# Shaping an antibody Fv around an ABM domain

An arginine on a β-strand of the target, an ABM domain-containing protein from Actinomycetes, lay among the aromatic side chains of an antibody Fv. The structures and binding outcomes described here were all inferred by computation, not observed.

Target sequence: MSYVLRAEWTIGEGHTDTVLKALAELGPLSRREPGNKIYQPYQAPDRPDVIHIFEVYEDESAFQAHIDSDHYQRLVIGTVAPLLVDRQRAVFHTLDL

Starting Fv: VH: DVQLQESGPSLVKPSQTLSLTCSVTGDSIDKGRWSWIRKFPGNRLEYMGYVFGKRHTNYNPSLKSRISITRDTSKNQYYLDLNSVTTEDTATYYCANGGGDYWGQGTLVTVSA VL: DIVLTQSPATLSVTPGNSVSLSCRASQSIEGFVHWYQQKSHESPRLLIKATRFLESGIPSRFSGSGSGTDFTLSINSVETEDFGMYFCQQFFDFPYTFGGGTKLEIK

Computed backbone of the complex, before any changes:
């Protein structure tokens, strides 16, 4: 059973390029975490200001390690968060099928 | 510059529906999040809910079956409907954008028999 | 729901002195906290986004800090225009919630 996150960021006007630049750095760093299985940002073609992130971790403690990482603190909290007008996060578990 | 303005009745009777309008100028409500927040006597603030995009709404569970937030993009307005009000719904009602940097002036609604 | 506890409820200060206002969350909200000021008969005014980022037009005497569950709004050299209510608000998880407020008043 793996720990699944689906995050959604709504970006303030004029800040999309800055957030995408942050994600370009954050993505590879997140995928290198020992407990990360997937880190994939995506967006709808007609809504570039809304970024979705599909994330899979080995367990909840691996997700907590992601939250505690230097790259999360610097890039998500330090760069992206003040540029958002909305954010949401939902937790799921993989099914053993 | 973005401006929000609440309008609607200042007095509503118990069991009726409270209906408010937020008129927005300087930005389009087609995108982003548009919220209703209320402040009770005693300075307690409650985030009531929001509309986002074309079909996403989210409502505070404390209000769930009583609240509806809708919009009319042709008028650049969005609306609050709160059903079955009681005196405990007496508050100042604000509309605000998703980032919280623009708020309406607030409208006091009193629920009294 | 995530509960935000603000302390003190009232803070009396002489203009020119510095103060710190506390906001404590019932669970980690990482850094997803806004701070608002509300003066009598006015709408809330956003001061600080995401723990520490000053909103445009806000004086530099305001600053924010914290992480996890423990957040602080600091006002260096309080001015008479700063008196009023201060609220923290989390935007970590819905429903978003506000603290109970701290009233900053003249000593």

Numbering runs sequentially along each chain. Binder residues carry the prefix VH or VL, and unprefixed residues belong to the target.

In the starting model, that arginine, R87, met VL F32, VL F91 and VL F92. VH R33 formed a salt bridge with neighboring D86, while VL also reached the helical residues from I67 to P82. Each candidate was made from, and compared with, the best design so far, called the template.

## 1. VL R52E

This substitution reversed the charge of a CDR-L2 arginine that grazed G78. The variant was predicted to lose affinity, and the template was kept. No reliable pose emerged, and so faint an original contact did not explain the loss.

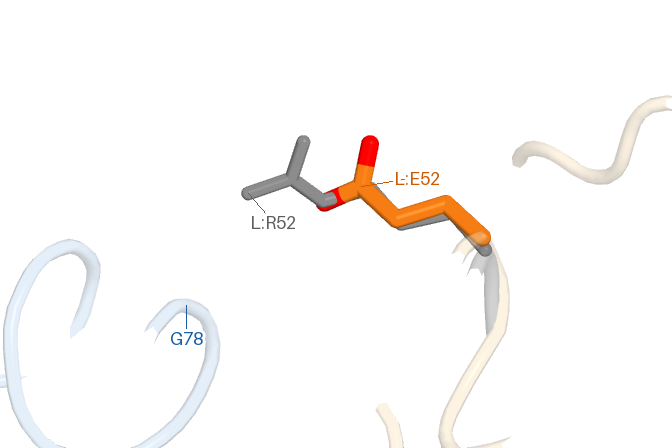
VL R52E beside G78, with the old side chain in gray, the new one in orange and the target in blue. Throughout, dashed lines are the polar contacts of just the one model drawn; the text counts only contacts that most of the models share.

## 2. VL F32D/K49M

VL F32, in CDR-L1, lay against I77, A81 and R87, while the framework residue VL K49 hydrogen-bonded to the P82 backbone. Given both substitutions, the model expected greatly diminished binding, and neither was retained. The complex could not be placed with confidence. Aspartate would offer little to a partly nonpolar patch, and methionine lacks lysine's hydrogen-bond donor, so either could have contributed.

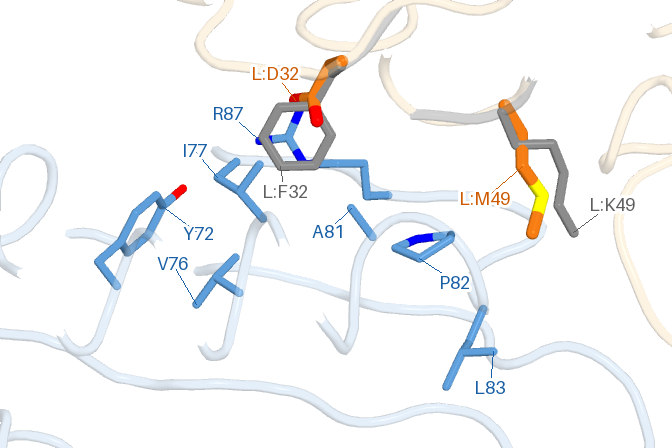
VL F32D/K49M laid onto the template's pose, near I77, A81, P82 and R87.

## 3. VH Y50A, VL G31R

VH Y50, in CDR-H2, hydrogen-bonded to Q88, and VL G31 brushed I77. This candidate was predicted to bind less avidly than the template and was set aside. Its pose was uncertain. Losing the tyrosine's ring and hydroxyl may have mattered, as may putting a long, charged side chain beside an isoleucine.

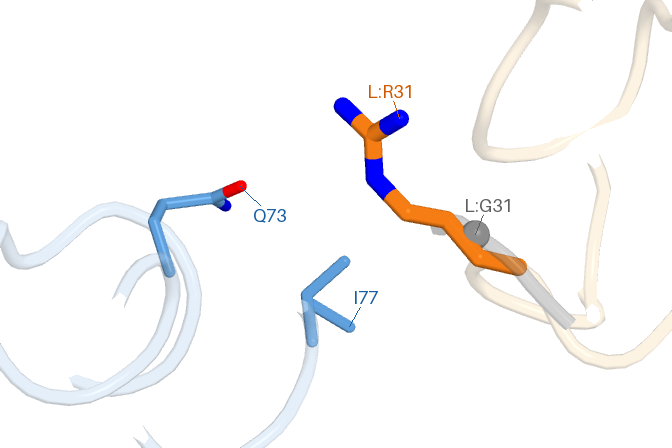
VL G31R near Q73 and I77.

## 4. VH G32H/F52Y

VH G32, in CDR-H1, had no consistent contact, while VH F52 rested against T10. The variant was predicted to gain greatly in affinity and became the template. The histidine now lay against E13, and the tyrosine lightly touched T10, R47, D49 and V50. Polar rings plausibly suited this charged edge of the site, although the benefit could not be assigned to either alone.

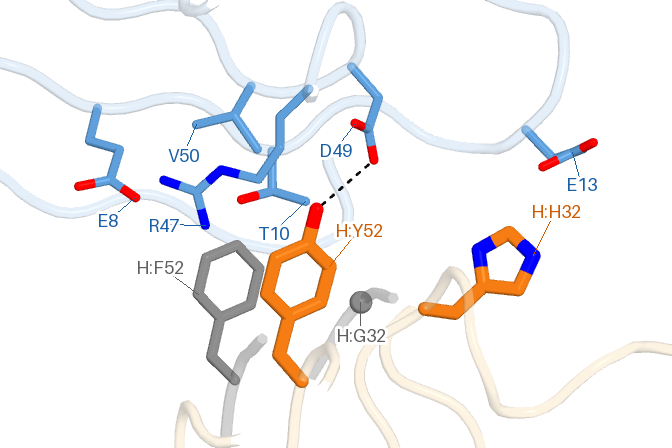
VH G32H/F52Y among T10, E13, R47, D49 and V50.

## 5. VL G31L/K49L

In the new template, VL G31 still skimmed I77, and VL K49 leaned against P82. With leucine at both positions, the model expected much weaker binding, so the template stood. No dependable pose was found. Both positions had now been changed twice in unfavorable pairs, suggesting, without establishing, a need for glycine's small size or lysine's polar tip.

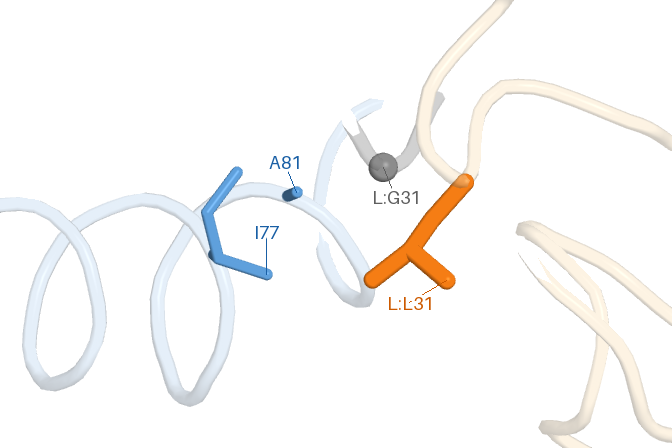
VL G31L near I77 and A81.

## 6. VL F91L/F92W

In CDR-L3, VL F91 lightly touched A81 and R87, while VL F92 met R87 through both packing and a backbone hydrogen bond. The candidate was predicted to bind far less avidly and was dropped. Its binding geometry remained unresolved. Aromatic faces pair well with arginine, and removing one ring while enlarging the other may have spoiled the fit.

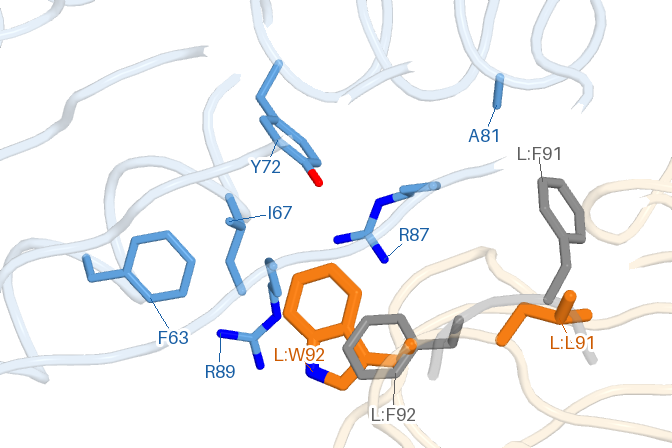
VL F91L/F92W near Y72, A81, R87 and R89.

## 7. VH Y52L, VL F32Y

VH Y52 had glancing contacts with T10, R47, D49 and V50, and VL F32 covered I77, A81 and R87. The variant was predicted to lose affinity and was not adopted.

The leucine merely grazed D86. The new tyrosine kept the phenylalanine's contacts and hydrogen-bonded to Y72, while VL F91 and VL Y96 gained contacts with R87. These additions may have been outweighed by losing the VH ring or by the cost of burying a hydroxyl.

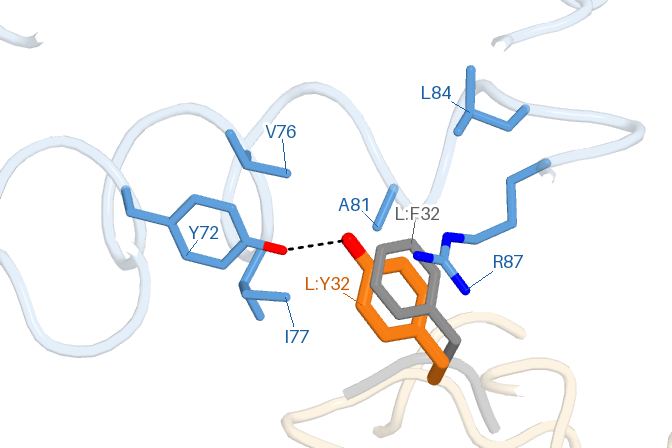
VL F32Y with Y72, I77, A81 and R87.

## 8. VL A50V

VL A50, in CDR-L2, sat against A81 and P82. Given valine there, the model expected diminished binding, and alanine stayed. Valine kept the same partners, and VL F91 gained packing against D86 and R87, so the contacts did not explain the result. A branched side chain may simply have been too bulky so close to the helix.

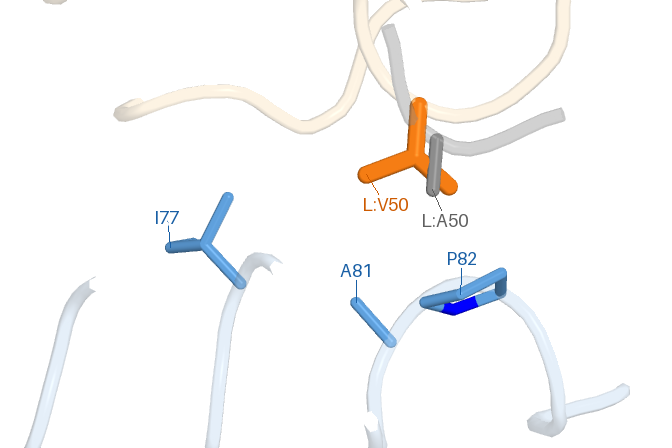
VL A50V beside I77, A81 and P82.

## 9. VL F32Y/F92L

Both original phenylalanines lay against R87, with VL F32 also reaching I77 and A81. This candidate was expected to bind much less avidly, leaving the template unchanged. The tyrosine hydrogen-bonded to Y72 and still met R87, but no longer packed against I77 or A81. The leucine preserved the backbone hydrogen bond to R87 without the packing. A looser enclosure around the arginine and helix was the probable cost.

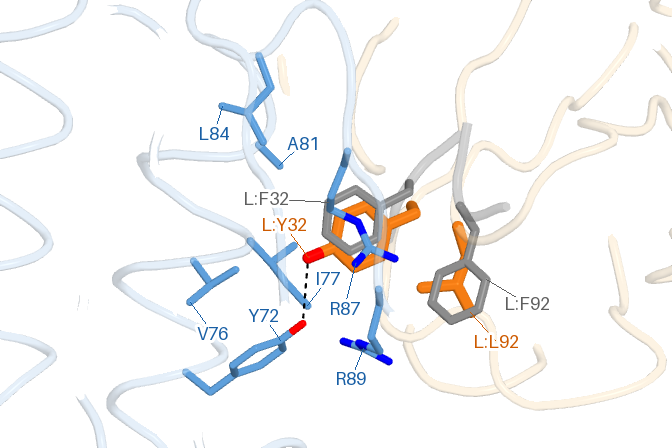
VL F32Y/F92L near Y72, I77, A81 and R87.

## 10. VH N58R

VH N58, in CDR-H2, only just reached Q88. The variant was predicted to gain affinity and became the template. Arginine both packed against Q88 and hydrogen-bonded to it, presumably helped by its length and broad guanidinium group. Nearby, VL F91 settled against R87, and VL Y96 hydrogen-bonded to that residue's backbone. Here the improvement could be traced to a single substitution.

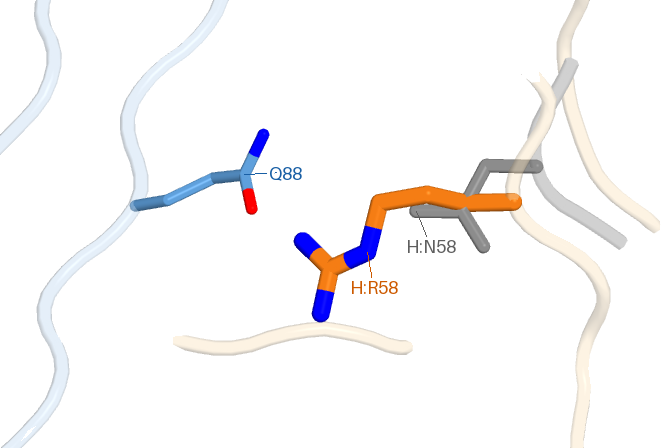
VH N58R beside Q88.

## 11. VH H56F

VH H56, also in CDR-H2, had no persistent contact with the target. With phenylalanine in its place, the model expected weaker binding, so histidine remained. The new ring only brushed Q88. It may have gained too little packing to make up for losing a hydrogen-bonding group in polar surroundings.

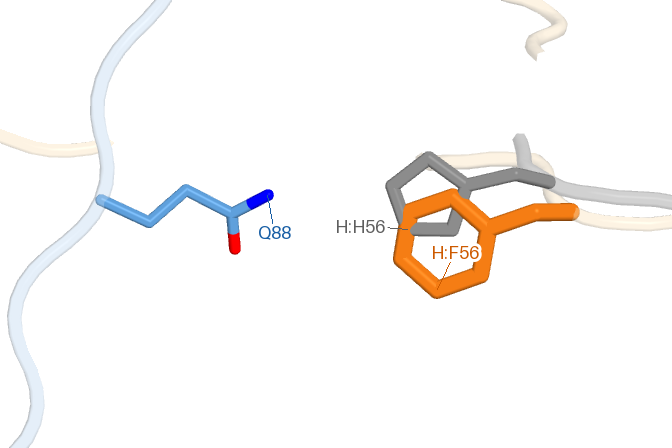
VH H56F near Q88.

## 12. VH R58K

VH R58 lay along Q88 and hydrogen-bonded to it. The lysine variant was predicted to bind less avidly and was discarded. Lysine formed a salt bridge with D86 instead of engaging Q88, and VL F91 lost its packing against R87. Positive charge alone was evidently insufficient, which pointed to arginine's shape and hydrogen-bonding geometry.

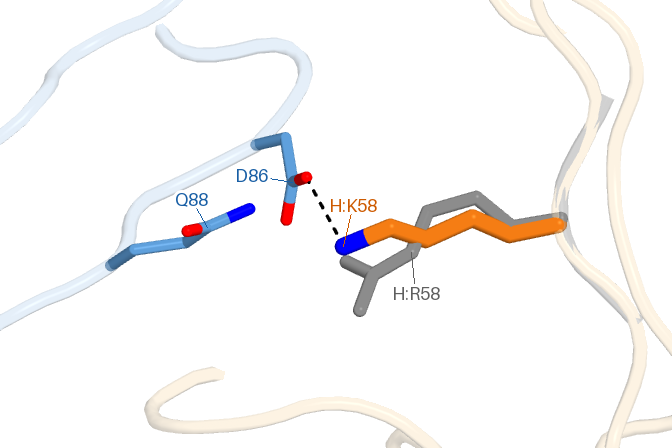
VH R58K with D86 and Q88, the template laid onto the candidate's pose.

## 13. VH G53D, VL D93E

VH G53, in CDR-H2, made no regular contact, and VL D93, in CDR-L3, grazed R87. The variant was predicted to gain affinity, and both substitutions entered the template. The new aspartate formed a salt bridge with R47, whereas the glutamate remained marginal to R87. The salt bridge was the more obvious explanation, but neither substitution was tested alone.

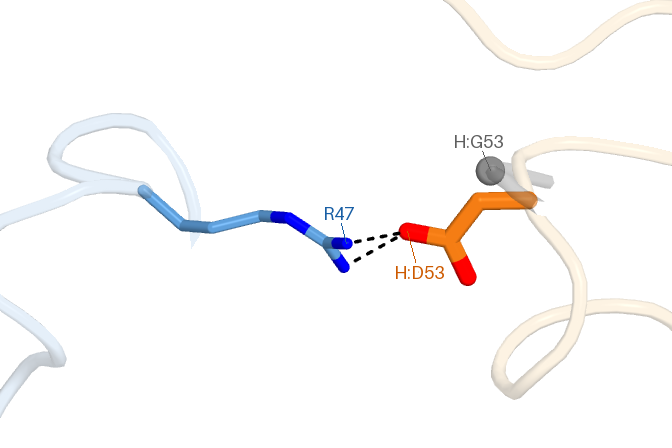
VH G53D beside R47.

## 14. VH R58K, VL F32Y

In this template, VH R58 still held Q88, and VL F32 still spanned I77, A81 and R87. Given both substitutions, the model expected sharply diminished binding, and they were rejected.

Lysine again paired with D86, while tyrosine hydrogen-bonded to Y72 but lost its packing against A81. The pose shifted, bringing VH R33 and VH Y52 against V85. VH Y52 also hydrogen-bonded to the E13 backbone, and VH D27 moved away from the like charge of E13. However, VH Y50 lost the hydrogen bond and packing it had by then established with D86. Weakened contacts along the central strand probably outweighed the gains.

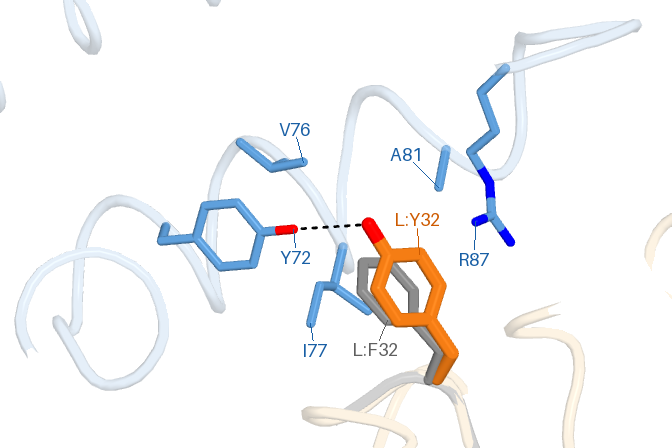
VL F32Y with Y72, I77, A81 and R87, the template laid onto the candidate's pose.

## 15. VH H56Y, VL Y96S

VH H56 now hydrogen-bonded to R47, while VL Y96, in CDR-L3, hydrogen-bonded to D86 and the R87 backbone. The candidate was predicted to bind about as well as the template, which was kept.

The new tyrosine lay against E8, R47 and V50, VH R55 gained a salt bridge with D46, and VH R33 met V85. Serine made no lasting contact, and the packing of VH Y50 against D86 and of VL F91 against R87 disappeared. Peripheral gains may have offset central losses.

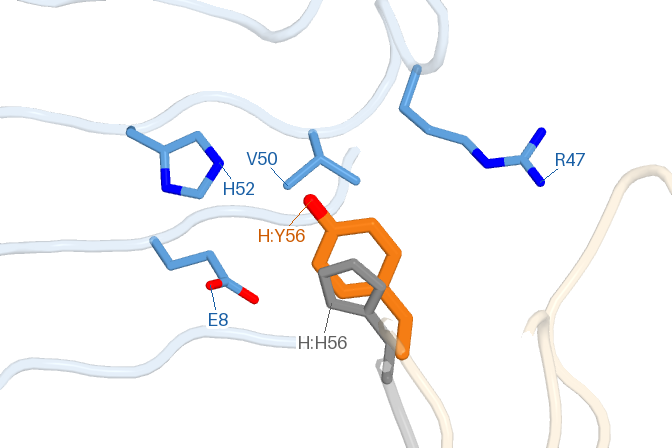
VH H56Y among E8, R47, V50 and H52.

## The resulting design

The best design was candidate 13, carrying VH G32H/F52Y/G53D/N58R and VL D93E. Its interface was modeled with confidence, and its predicted binding was far better than that of the starting Fv.

Final Fv: VH: DVQLQESGPSLVKPSQTLSLTCSVTGDSIDKHRWSWIRKFPGNRLEYMGYVYDKRHTRYNPSLKSRISITRDTSKNQYYLDLNSVTTEDTATYYCANGGGDYWGQGTLVTVSA VL: DIVLTQSPATLSVTPGNSVSLSCRASQSIEGFVHWYQQKSHESPRLLIKATRFLESGIPSRFSGSGSGTDFTLSINSVETEDFGMYFCQQFFEFPYTFGGGTKLEIK

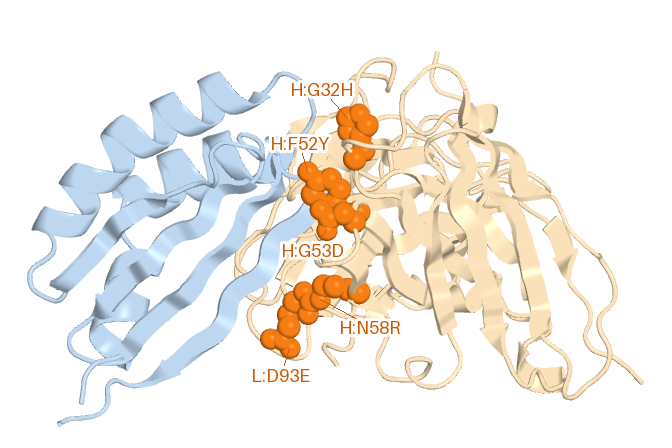
The final complex, with the target in pale blue, the Fv in pale orange and the substituted side chains as orange spheres.

## What the target favored

The predictions favored a close fit along D86, R87 and Q88. Phenylalanines at VL 32, 91 and 92 surrounded R87, while VH R33, VH Y50 and VL Y96 supplied charge or hydrogen bonds to D86. Q88 was best served by arginine at VH 58.

On the helical side, the favored design had small VL A50 against A81 and P82, with VL K49 and VL F53 also meeting P82. VL E30 bonded to Y72 and R89, though it was never varied. At the charged edge, the predictions favored polar rings at VH 32 and 52, facing E13 and R47, and an acid at VH 53 for R47, all introduced in paired substitutions.

The single substitutions to avoid were valine at VL 50, glutamate at VL 52, phenylalanine at VH 56 and lysine at VH 58. Replacing VL G31, VL K49 or the phenylalanines around R87 was also disfavored, though only tested in combinations. Even the extra hydrogen bond of VL F32Y never came with a predicted improvement: a new contact had to be weighed against everything else that changed with it.